The target was DsrO, a bacterial protein annotated as a putative electron transfer protein associated with sulfite reductase. Its site consisted mainly of helices and adjoining loops, with hydrophobic side chains set among charged ones. The binder was a nanobody.

Target sequence: MNEQRREFIRLAGMGFLASVGATCGLMSSAPLEATDLTVFADSGNGAVRWGMLVDTRKCREGCNKCIESCHTVHNVPDFASAKERVQWIEKRPVASLFSERKALPAQSATLPALCNHCAKAPCVTACPTSAIFRRYDGIVGLDFHRCIGCRACMTACPYSAISFNWKAPRPAIKSLSDGYPTREQGMVEKCNFCSERLAKGLMPACAESCPEHALVFGNLNDPASEIRTLLASSRTLQRKAEQGTKPSVFYII

Starting nanobody: QVQLVESGGGLVQPGGSLRLSCVDSRSDPTPSGTNWYRQAPGKERELVAALLLGGSTDYADSVKGRFTISRDNAKNTVYLQMRDLKPEDTAVYYCNLYPRLGESSSPWGQGTQVTVSS

A model of the two together, with the target as the first chain:
Amino acid sequence: MNEQRREFIRLAGMGFLASVGATCGLMSSAPLEATDLTVFADSGNGAVRWGMLVDTRKCREGCNKCIESCHTVHNVPDFASAKERVQWIEKRPVASLFSERKALPAQSATLPALCNHCAKAPCVTACPTSAIFRRYDGIVGLDFHRCIGCRACMTACPYSAISFNWKAPRPAIKSLSDGYPTREQGMVEKCNFCSERLAKGLMPACAESCPEHALVFGNLNDPASEIRTLLASSRTLQRKAEQGTKPSVFYII
Amino acid sequence: QVQLVESGGGLVQPGGSLRLSCVDSRSDPTPSGTNWYRQAPGKERELVAALLLGGSTDYADSVKGRFTISRDNAKNTVYLQMRDLKPEDTAVYYCNLYPRLGESSSPWGQGTQVTVSS
Repeated sequence: MNEQRREFIRLAGMGFLASVGATCGLMSSAPLEATDLTVFADSGNGAVRWGMLVDTRKCREGCNKCIESCHTVHNVPDFASAKERVQWIEKRPVASLFSERKALPAQSATLPALCNHCAKAPCVTACPTSAIFRRYDGIVGLDFHRCIGCRACMTACPYSAISFNWKAPRPAIKSLSDGYPTREQGMVEKCNFCSERLAKGLMPACAESCPEHALVFGNLNDPASEIRTLLASSRTLQRKAEQGTKPSVFYII
Repeated sequence: QVQLVESGGGLVQPGGSLRLSCVDSRSDPTPSGTNWYRQAPGKERELVAALLLGGSTDYADSVKGRFTISRDNAKNTVYLQMRDLKPEDTAVYYCNLYPRLGESSSPWGQGTQVTVSS
């Protein structure tokens, strides 16, 4: 996306309608959740801004491959009790993802939901030890050594994207992966956009494991990237965009 | 550059078996998701089998129970073992890798022809 299209894109239903007074052309039936195009700012060649796009039209009913892969590679414990459940990614009912009722072309009753890696992340602001922080590439990371277990970040996150280890996680991990450290009782954990995999030149596990290619990961600051091409050519929404968090996760509708 | 070579196709009678191979000749073959597709004459290319991270697999309904996808990491090869082949399995079979960070989608190779007839 280039600068000469900025006015049209700001008028094409982008972002909070009331916050900037512009729309991104009403490409969505949910006017309060329009895409925040400020994430598309051309930063030049040196800056990376990671994002994820979920194509709601491709997500297969009853499929949990993104969850299985993510939780396997990150040693996410599998607790039976809902109150003890730890999740980095989950599939949630379509109605629970967006603040407004929508006629989505989704083929699945549920869609993937993960940390939105917000540019204005309330979990970062809330963390008293800076265990949660925002990287220069836009990833909202978590340093487990600094976490004191206060759960302020869970209260601050409007997406419920952060989990807490109420019980020791290791006994609930059936097959231990060497690729990522286990956590301990009393600390939080969340999706990290697979930063350890990115450092090795690999894509996020959830995106790689989707048989329908419904999850697209890429650099939002690269106009030639697949994610930017899809954002420019598709109607998209962000979850709870009116909260001002500036999510880096987008949904094609 | 990505260099995938499909092989192992041929002519087989109904009920027969074939094992297709997808060899990744890259110099740094970090594990990536590998999928098998097929395209019959006059039809769109369709997903047949996927080998996913964590060892999970996914299969098209038409081949479940008959086809098995597997990987030999020592040879950088992904196999599609096809059993109980049927005439409707006749197609050109392709493999493709999930792209690495910063790569474009892998181009399709030549594929390998599978023909099932009596």

Residues are numbered sequentially along each chain, without an antibody numbering scheme. All structures were generated by modelling, and the effects on binding were predicted from them rather than measured.

At the start, the binder's CDR1 touched target L202 and E208, while CDR2 lay against target K65, A205, E208 and S209 and formed a salt bridge with target R60. CDR3 covered a patch that included target W50, L198, M203 and H213.

## Trial 1: G33D

Replacing G33 in CDR1 with aspartate gave a large predicted loss. The glycine's backbone had hydrogen-bonded to target E208, and the variant could not be placed reliably on the target. A carboxylate so close to a glutamate would probably be repelled, although crowding may also have contributed.

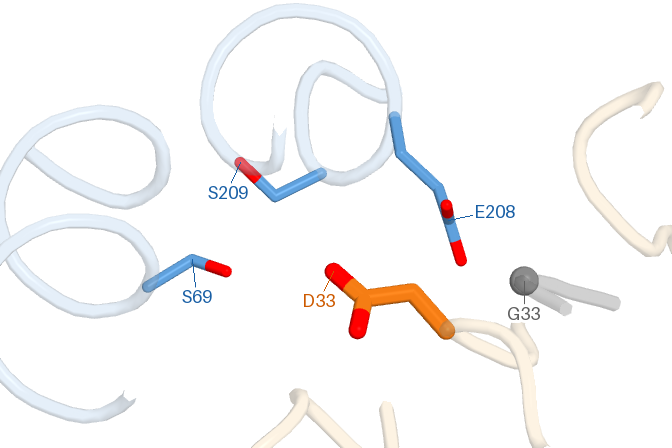
G33D near target S69, E208 and S209, with the old side chain in gray, the new one in orange and target residues in blue. Here and below, any dashes link polar atoms that lie close in one sampled model; some don't hold up in repeat predictions, and the text doesn't count them.

## Trial 2: L53M

L53M, in CDR2, was expected to reduce affinity. The leucine had rested against target A205 and E208, but modelling found no dependable arrangement with methionine. Both side chains are hydrophobic, so the difference may have come from shape: methionine is longer, unbranched and more flexible.

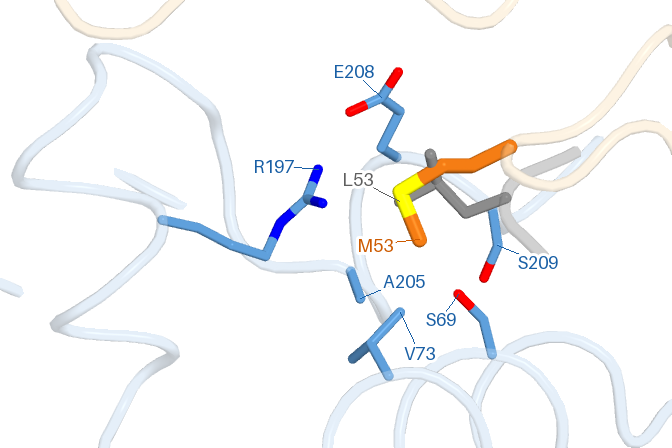
L53M among target S69, V73, R197, A205, E208 and S209.

## Trial 3: Y98G

Changing Y98 in CDR3 to glycine was computed to be strongly unfavorable. The tyrosine had spread across target M203, A207, E208 and H213, and without it the binding geometry became uncertain. Glycine offers no side chain and loosens the backbone, either of which could account for the result.

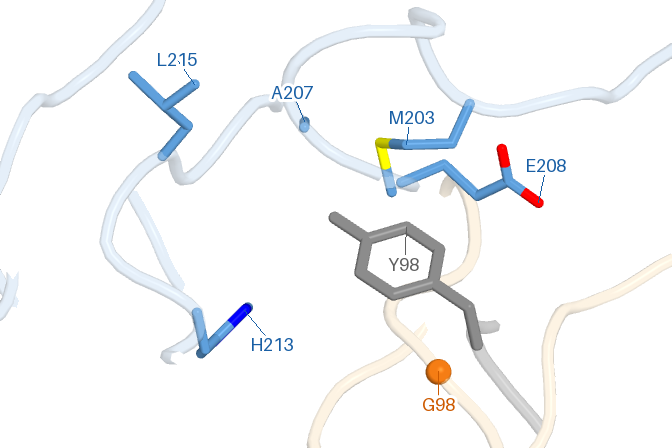
Y98G beside target M203, A207, E208, H213 and L215.

## Trial 4: Y98R

Arginine at the same position produced a large predicted gain, and the Y98R design became the parent. R98 gave up most of the tyrosine's packing but stayed against target E208 and hydrogen-bonded to the backbone of target E208 and C210. A guanidinium group is a good donor to backbone carbonyls, which plausibly paid for the lost ring. The backbone of binder L53 also gained a hydrogen bond to target S69, so some benefit may have arisen there.

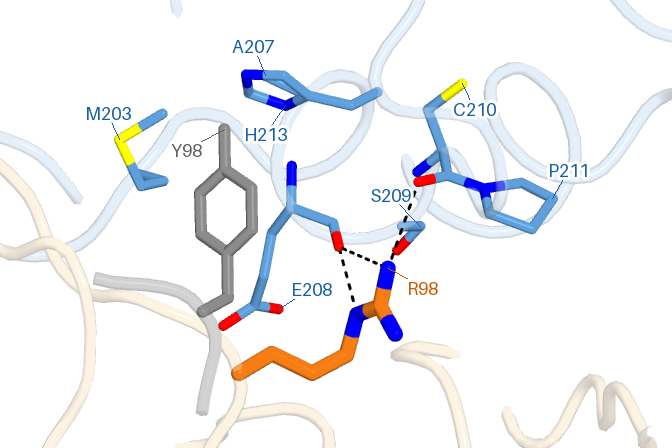
Y98R with target M203, A207, E208, C210 and H213 among its neighbors.

## Trial 5: L52I/L101F

Together, L52I in CDR2 and L101F in CDR3 were expected to reduce affinity sharply. In the parent, L52 contacted target K65 and S209. Binder L101 nestled among target W50, G201, M203 and F217, with a backbone-to-backbone hydrogen bond to G201. The variant yielded no trustworthy complex. Either new shape might have fitted badly, and this trial could not separate them.

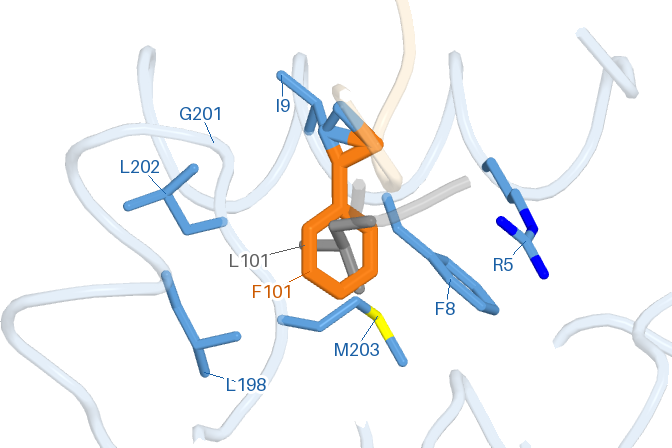
L101F with target R5, F8, I9, L198, G201, L202 and M203.

## Trial 6: T30I

A large predicted loss followed T30I in CDR1. The threonine had touched target K200, and the variant had no reliable placement. Isoleucine keeps threonine's branching but trades the hydroxyl for a larger hydrocarbon group, so either the added bulk or the lost polarity may have mattered.

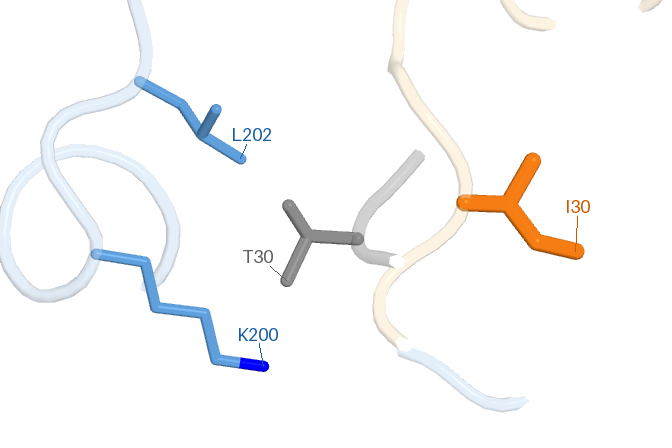
T30I laid onto the parent's pose, near target K200 and L202.

## Trial 7: T30V/D58M

Combining T30V in CDR1 with D58M in CDR2 was computed to be unfavorable. V30 touched target L202, whereas threonine had touched target K200. M58 preserved the aspartate's packing against target K65 and P211 but could not keep its salt bridge to target R60. The missing charge pair was a plausible cause, though the valine's share was unknown.

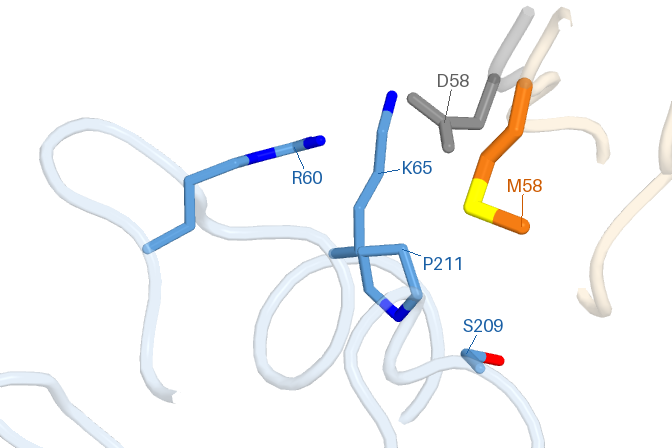
D58M beside target R60, K65, S209 and P211.

## Trial 8: R98N

Exchanging binder R98 for asparagine led to a predicted loss. N98 still lay against target E208 and hydrogen-bonded to it, but the arginine's bonds to the backbone of target E208 and C210 were gone. The shorter, neutral amide probably lacked the reach to replace them, and it offered no positive charge to the glutamate.

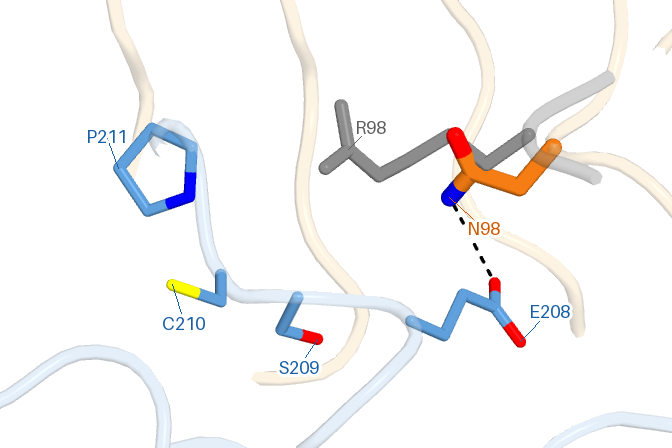
R98N next to target E208, S209, C210 and P211.

## Trial 9: L52I

On its own, L52I was computed to be highly unfavorable. Isoleucine contacted target K65 and S209 as leucine had, but the neighboring binder L53 lost its backbone hydrogen bond to target S69 and its packing against target E208. Moving the branch closer to the backbone may have displaced the loop. This edit could have sufficed for the result of trial 5, which left the effect of L101F unresolved.

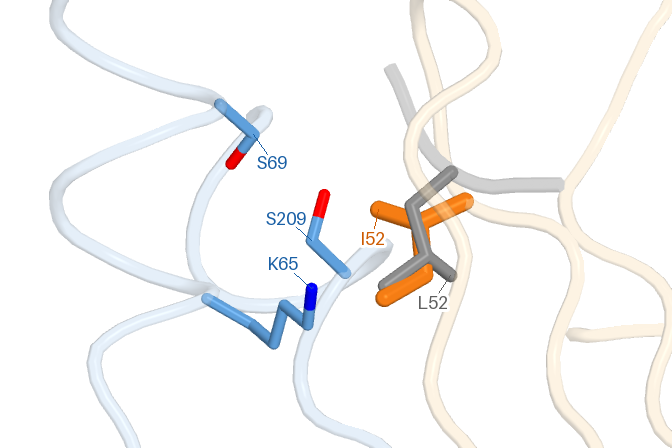
L52I with target K65, S69 and S209.

## Trial 10: D58I

D58I in CDR2 was expected to reduce affinity greatly. It removed the carboxylate that paired with target R60, beside target K65 and P211, and no convincing bound structure emerged. Together with trial 7, this suggested that a hydrophobic side chain was a poor substitute for an acid near two basic residues.

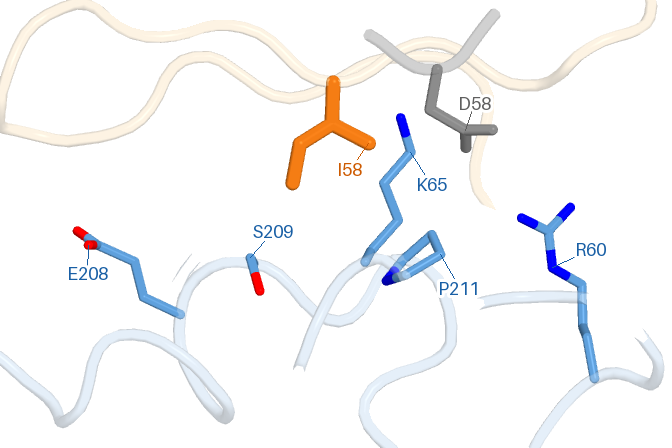
D58I near target R60, K65, E208, S209 and P211.

## Trial 11: S56Y

Placing tyrosine at S56 in CDR2 was expected to enhance affinity, and S56Y joined Y98R in the parent. The serine had only grazed target K65 and E68. The tyrosine lay against target E68 and S69 and hydrogen-bonded to target T72. Its ring and hydroxyl apparently suited this polar helix face well enough to outweigh the loss of binder L101's contact with target M203.

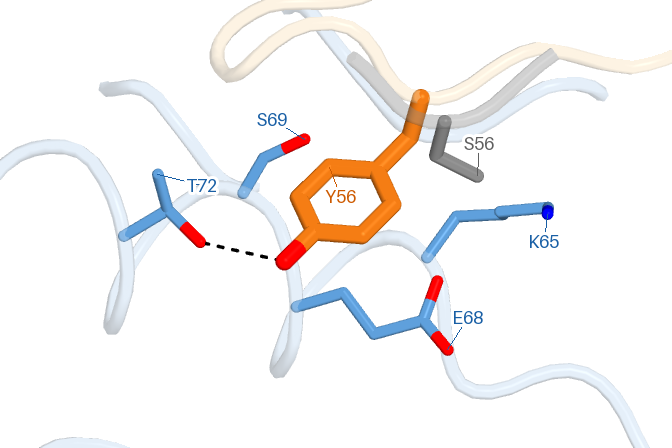
S56Y alongside target K65, E68, S69 and T72.

## Trial 12: T30I

Applied to the updated parent, T30I again gave a large predicted loss. Threonine had made marginal contact with target L202, and isoleucine made no lasting contact at all. Binder G33 lost its backbone hydrogen bond to target E208, while binder L101 traded target L202 for M203. The cost seemed to be indirect, perhaps through a change in CDR1 conformation.

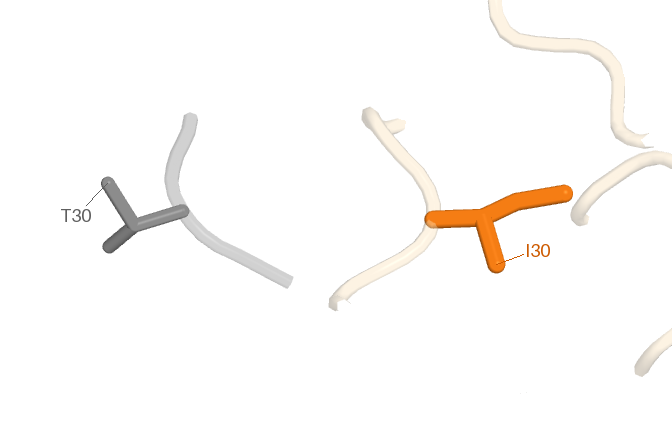
T30I with the parent laid onto the new pose and no target residue near enough to draw.

## Trial 13: S105R

S105R in CDR3 was computed to be very unfavorable. Neither serine nor arginine consistently touched the target, and the only other change was that binder L101 regained contact with target M203. The contacts did not explain this result.

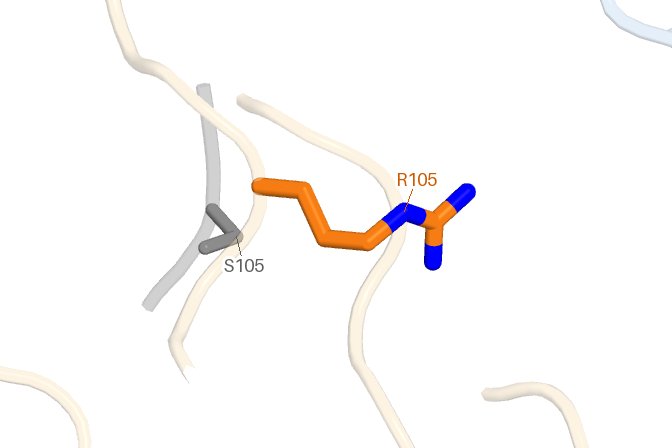
S105R, with no target residue close enough to appear.

## Trial 14: G54F/R98Y

Pairing G54F in CDR2 with R98Y in CDR3 left predicted affinity essentially unchanged, so the parent was retained. Where glycine had skimmed target T72 and V73, F54 packed against both and against target S69. Y98 exchanged the arginine's hydrogen bonds for packing across target M203, A207, E208 and H213.

The nanobody also shifted. Its L101 regained target M203, but its L53 lost the hydrogen bond to target S69 and contact with target R197, and its Y56 came away from target S69. These changes may have roughly cancelled.

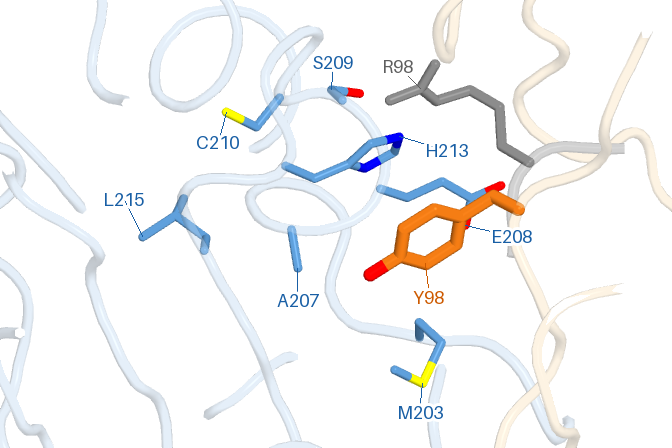
R98Y with nearby target residues, including M203, A207, E208, C210 and H213.

## Trial 15: G54F

G54F alone brought a large predicted loss. The ring made fuller contact with target T72 and V73 than glycine had, but two backbone hydrogen bonds disappeared, from binder G33 to target E208 and from binder L53 to target S69. L53 also lost contact with target R197. The bulky ring may have wedged the surfaces apart. Comparison with trial 14 implied that, with F54 present, tyrosine served better than arginine at binder position 98.

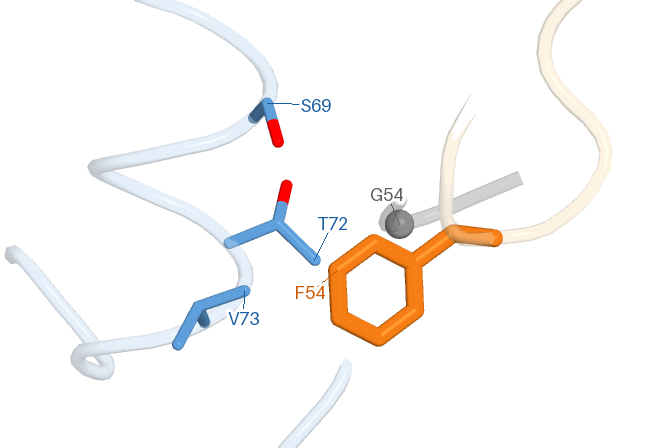
G54F beside target S69, T72 and V73.

## Trial 16: G33A/R98Y

G33A in CDR1 together with R98Y was computed to be favorable, and both edits entered the parent. A33 kept the glycine's backbone hydrogen bond to target E208 and added packing against that residue. Y98 again replaced the arginine's hydrogen bonds with broad contact over target M203, A207, E208 and H213.

Elsewhere, binder L47 gained contact with target P211, and binder L53 gained a backbone hydrogen bond to target S209 while leaving target R197. Binder L101 recovered target M203 and lost L202 and F217. A neutral methyl group plausibly fitted where aspartate had not, but neither edit was tried alone in this parent, so the credit belonged to the pair.

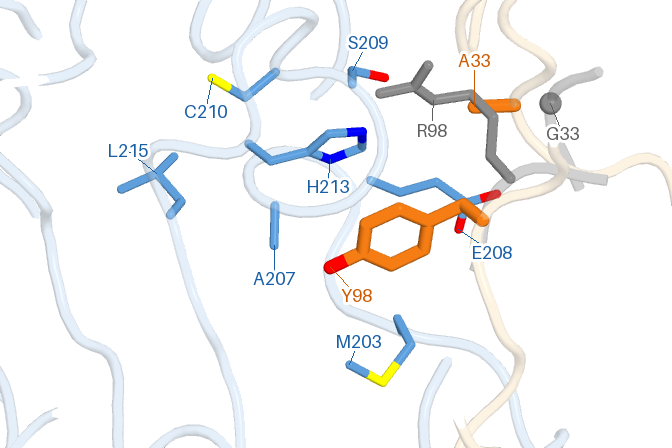
G33A/R98Y with target M203, A207, E208, S209 and H213 among the residues drawn.

## Trial 17: L52R

L52R in CDR2 was expected to reduce affinity substantially, and it was not kept. Arginine retained the leucine's contact with target S209 but lost target K65. Binder L53 lost its backbone hydrogen bonds to target S69 and S209, along with its packing against target A205. Repulsion from the lysine was possible, but neutral isoleucine had also disturbed L53, so a need for leucine's shape better explained both results.

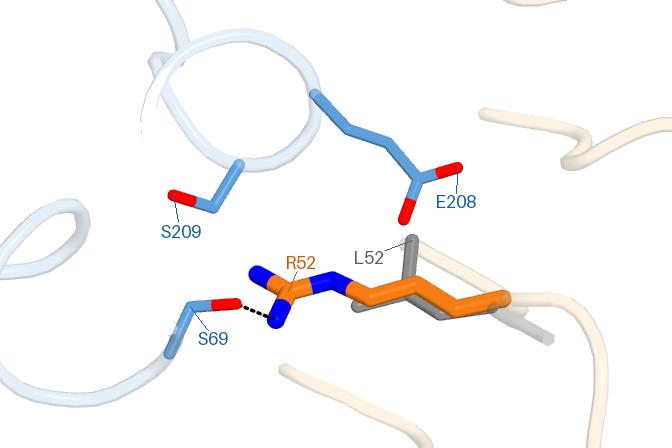
L52R with the parent laid onto the new pose, near target S69, E208 and S209.

## The resulting design

The best design came from trial 16 and carried G33A/S56Y, with position 98 back at its original tyrosine. It showed a large predicted gain over the start, and its interface was modelled with confidence. That interface also included a hydrogen bond from framework Y37 to target H213 and contact between binder R100 and target L202.

Final nanobody: QVQLVESGGGLVQPGGSLRLSCVDSRSDPTPSATNWYRQAPGKERELVAALLLGGYTDYADSVKGRFTISRDNAKNTVYLQMRDLKPEDTAVYYCNLYPRLGESSSPWGQGTQVTVSS

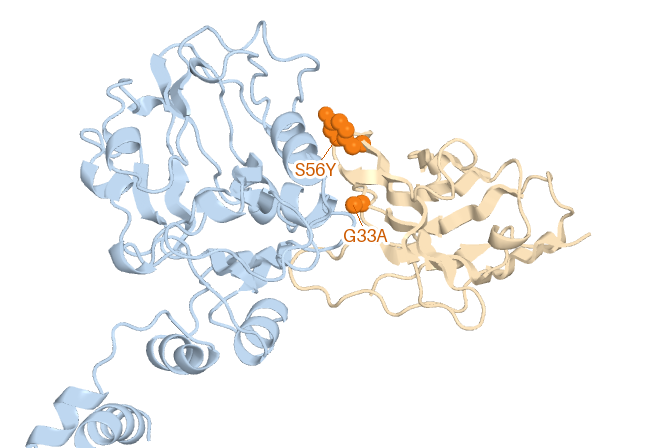
The whole final complex, with the target in pale blue, the binder in pale orange and side chains that differ from the start as orange spheres.

## What the predictions favored

The predictions favored a binder that surrounded target E208 with a small neutral residue at position 33, leucine at 53 and a large side chain at 98. At 98, arginine supplied hydrogen bonds and tyrosine supplied broad packing. Their order depended on the rest of the binder, and the best combination had tyrosine alongside A33 and Y56.

In CDR2, the preferred pattern was leucine at 52 against target K65 and S209, tyrosine at 56 reaching target T72, and aspartate at 58 paired with target R60. Binder L101 occupied the hydrophobic patch around target W50 and M203, though it was never edited alone.

The predictions argued against an acid at binder position 33, glycine or asparagine at 98, hydrophobic replacements at 58, isoleucine at 30 and arginine at 105. Phenylalanine at 54 was costly alongside R98, and even conservative replacements for L52 and L53 were disfavored. Added bulk was best placed where it left the backbone hydrogen bonds to target S69 and E208 intact.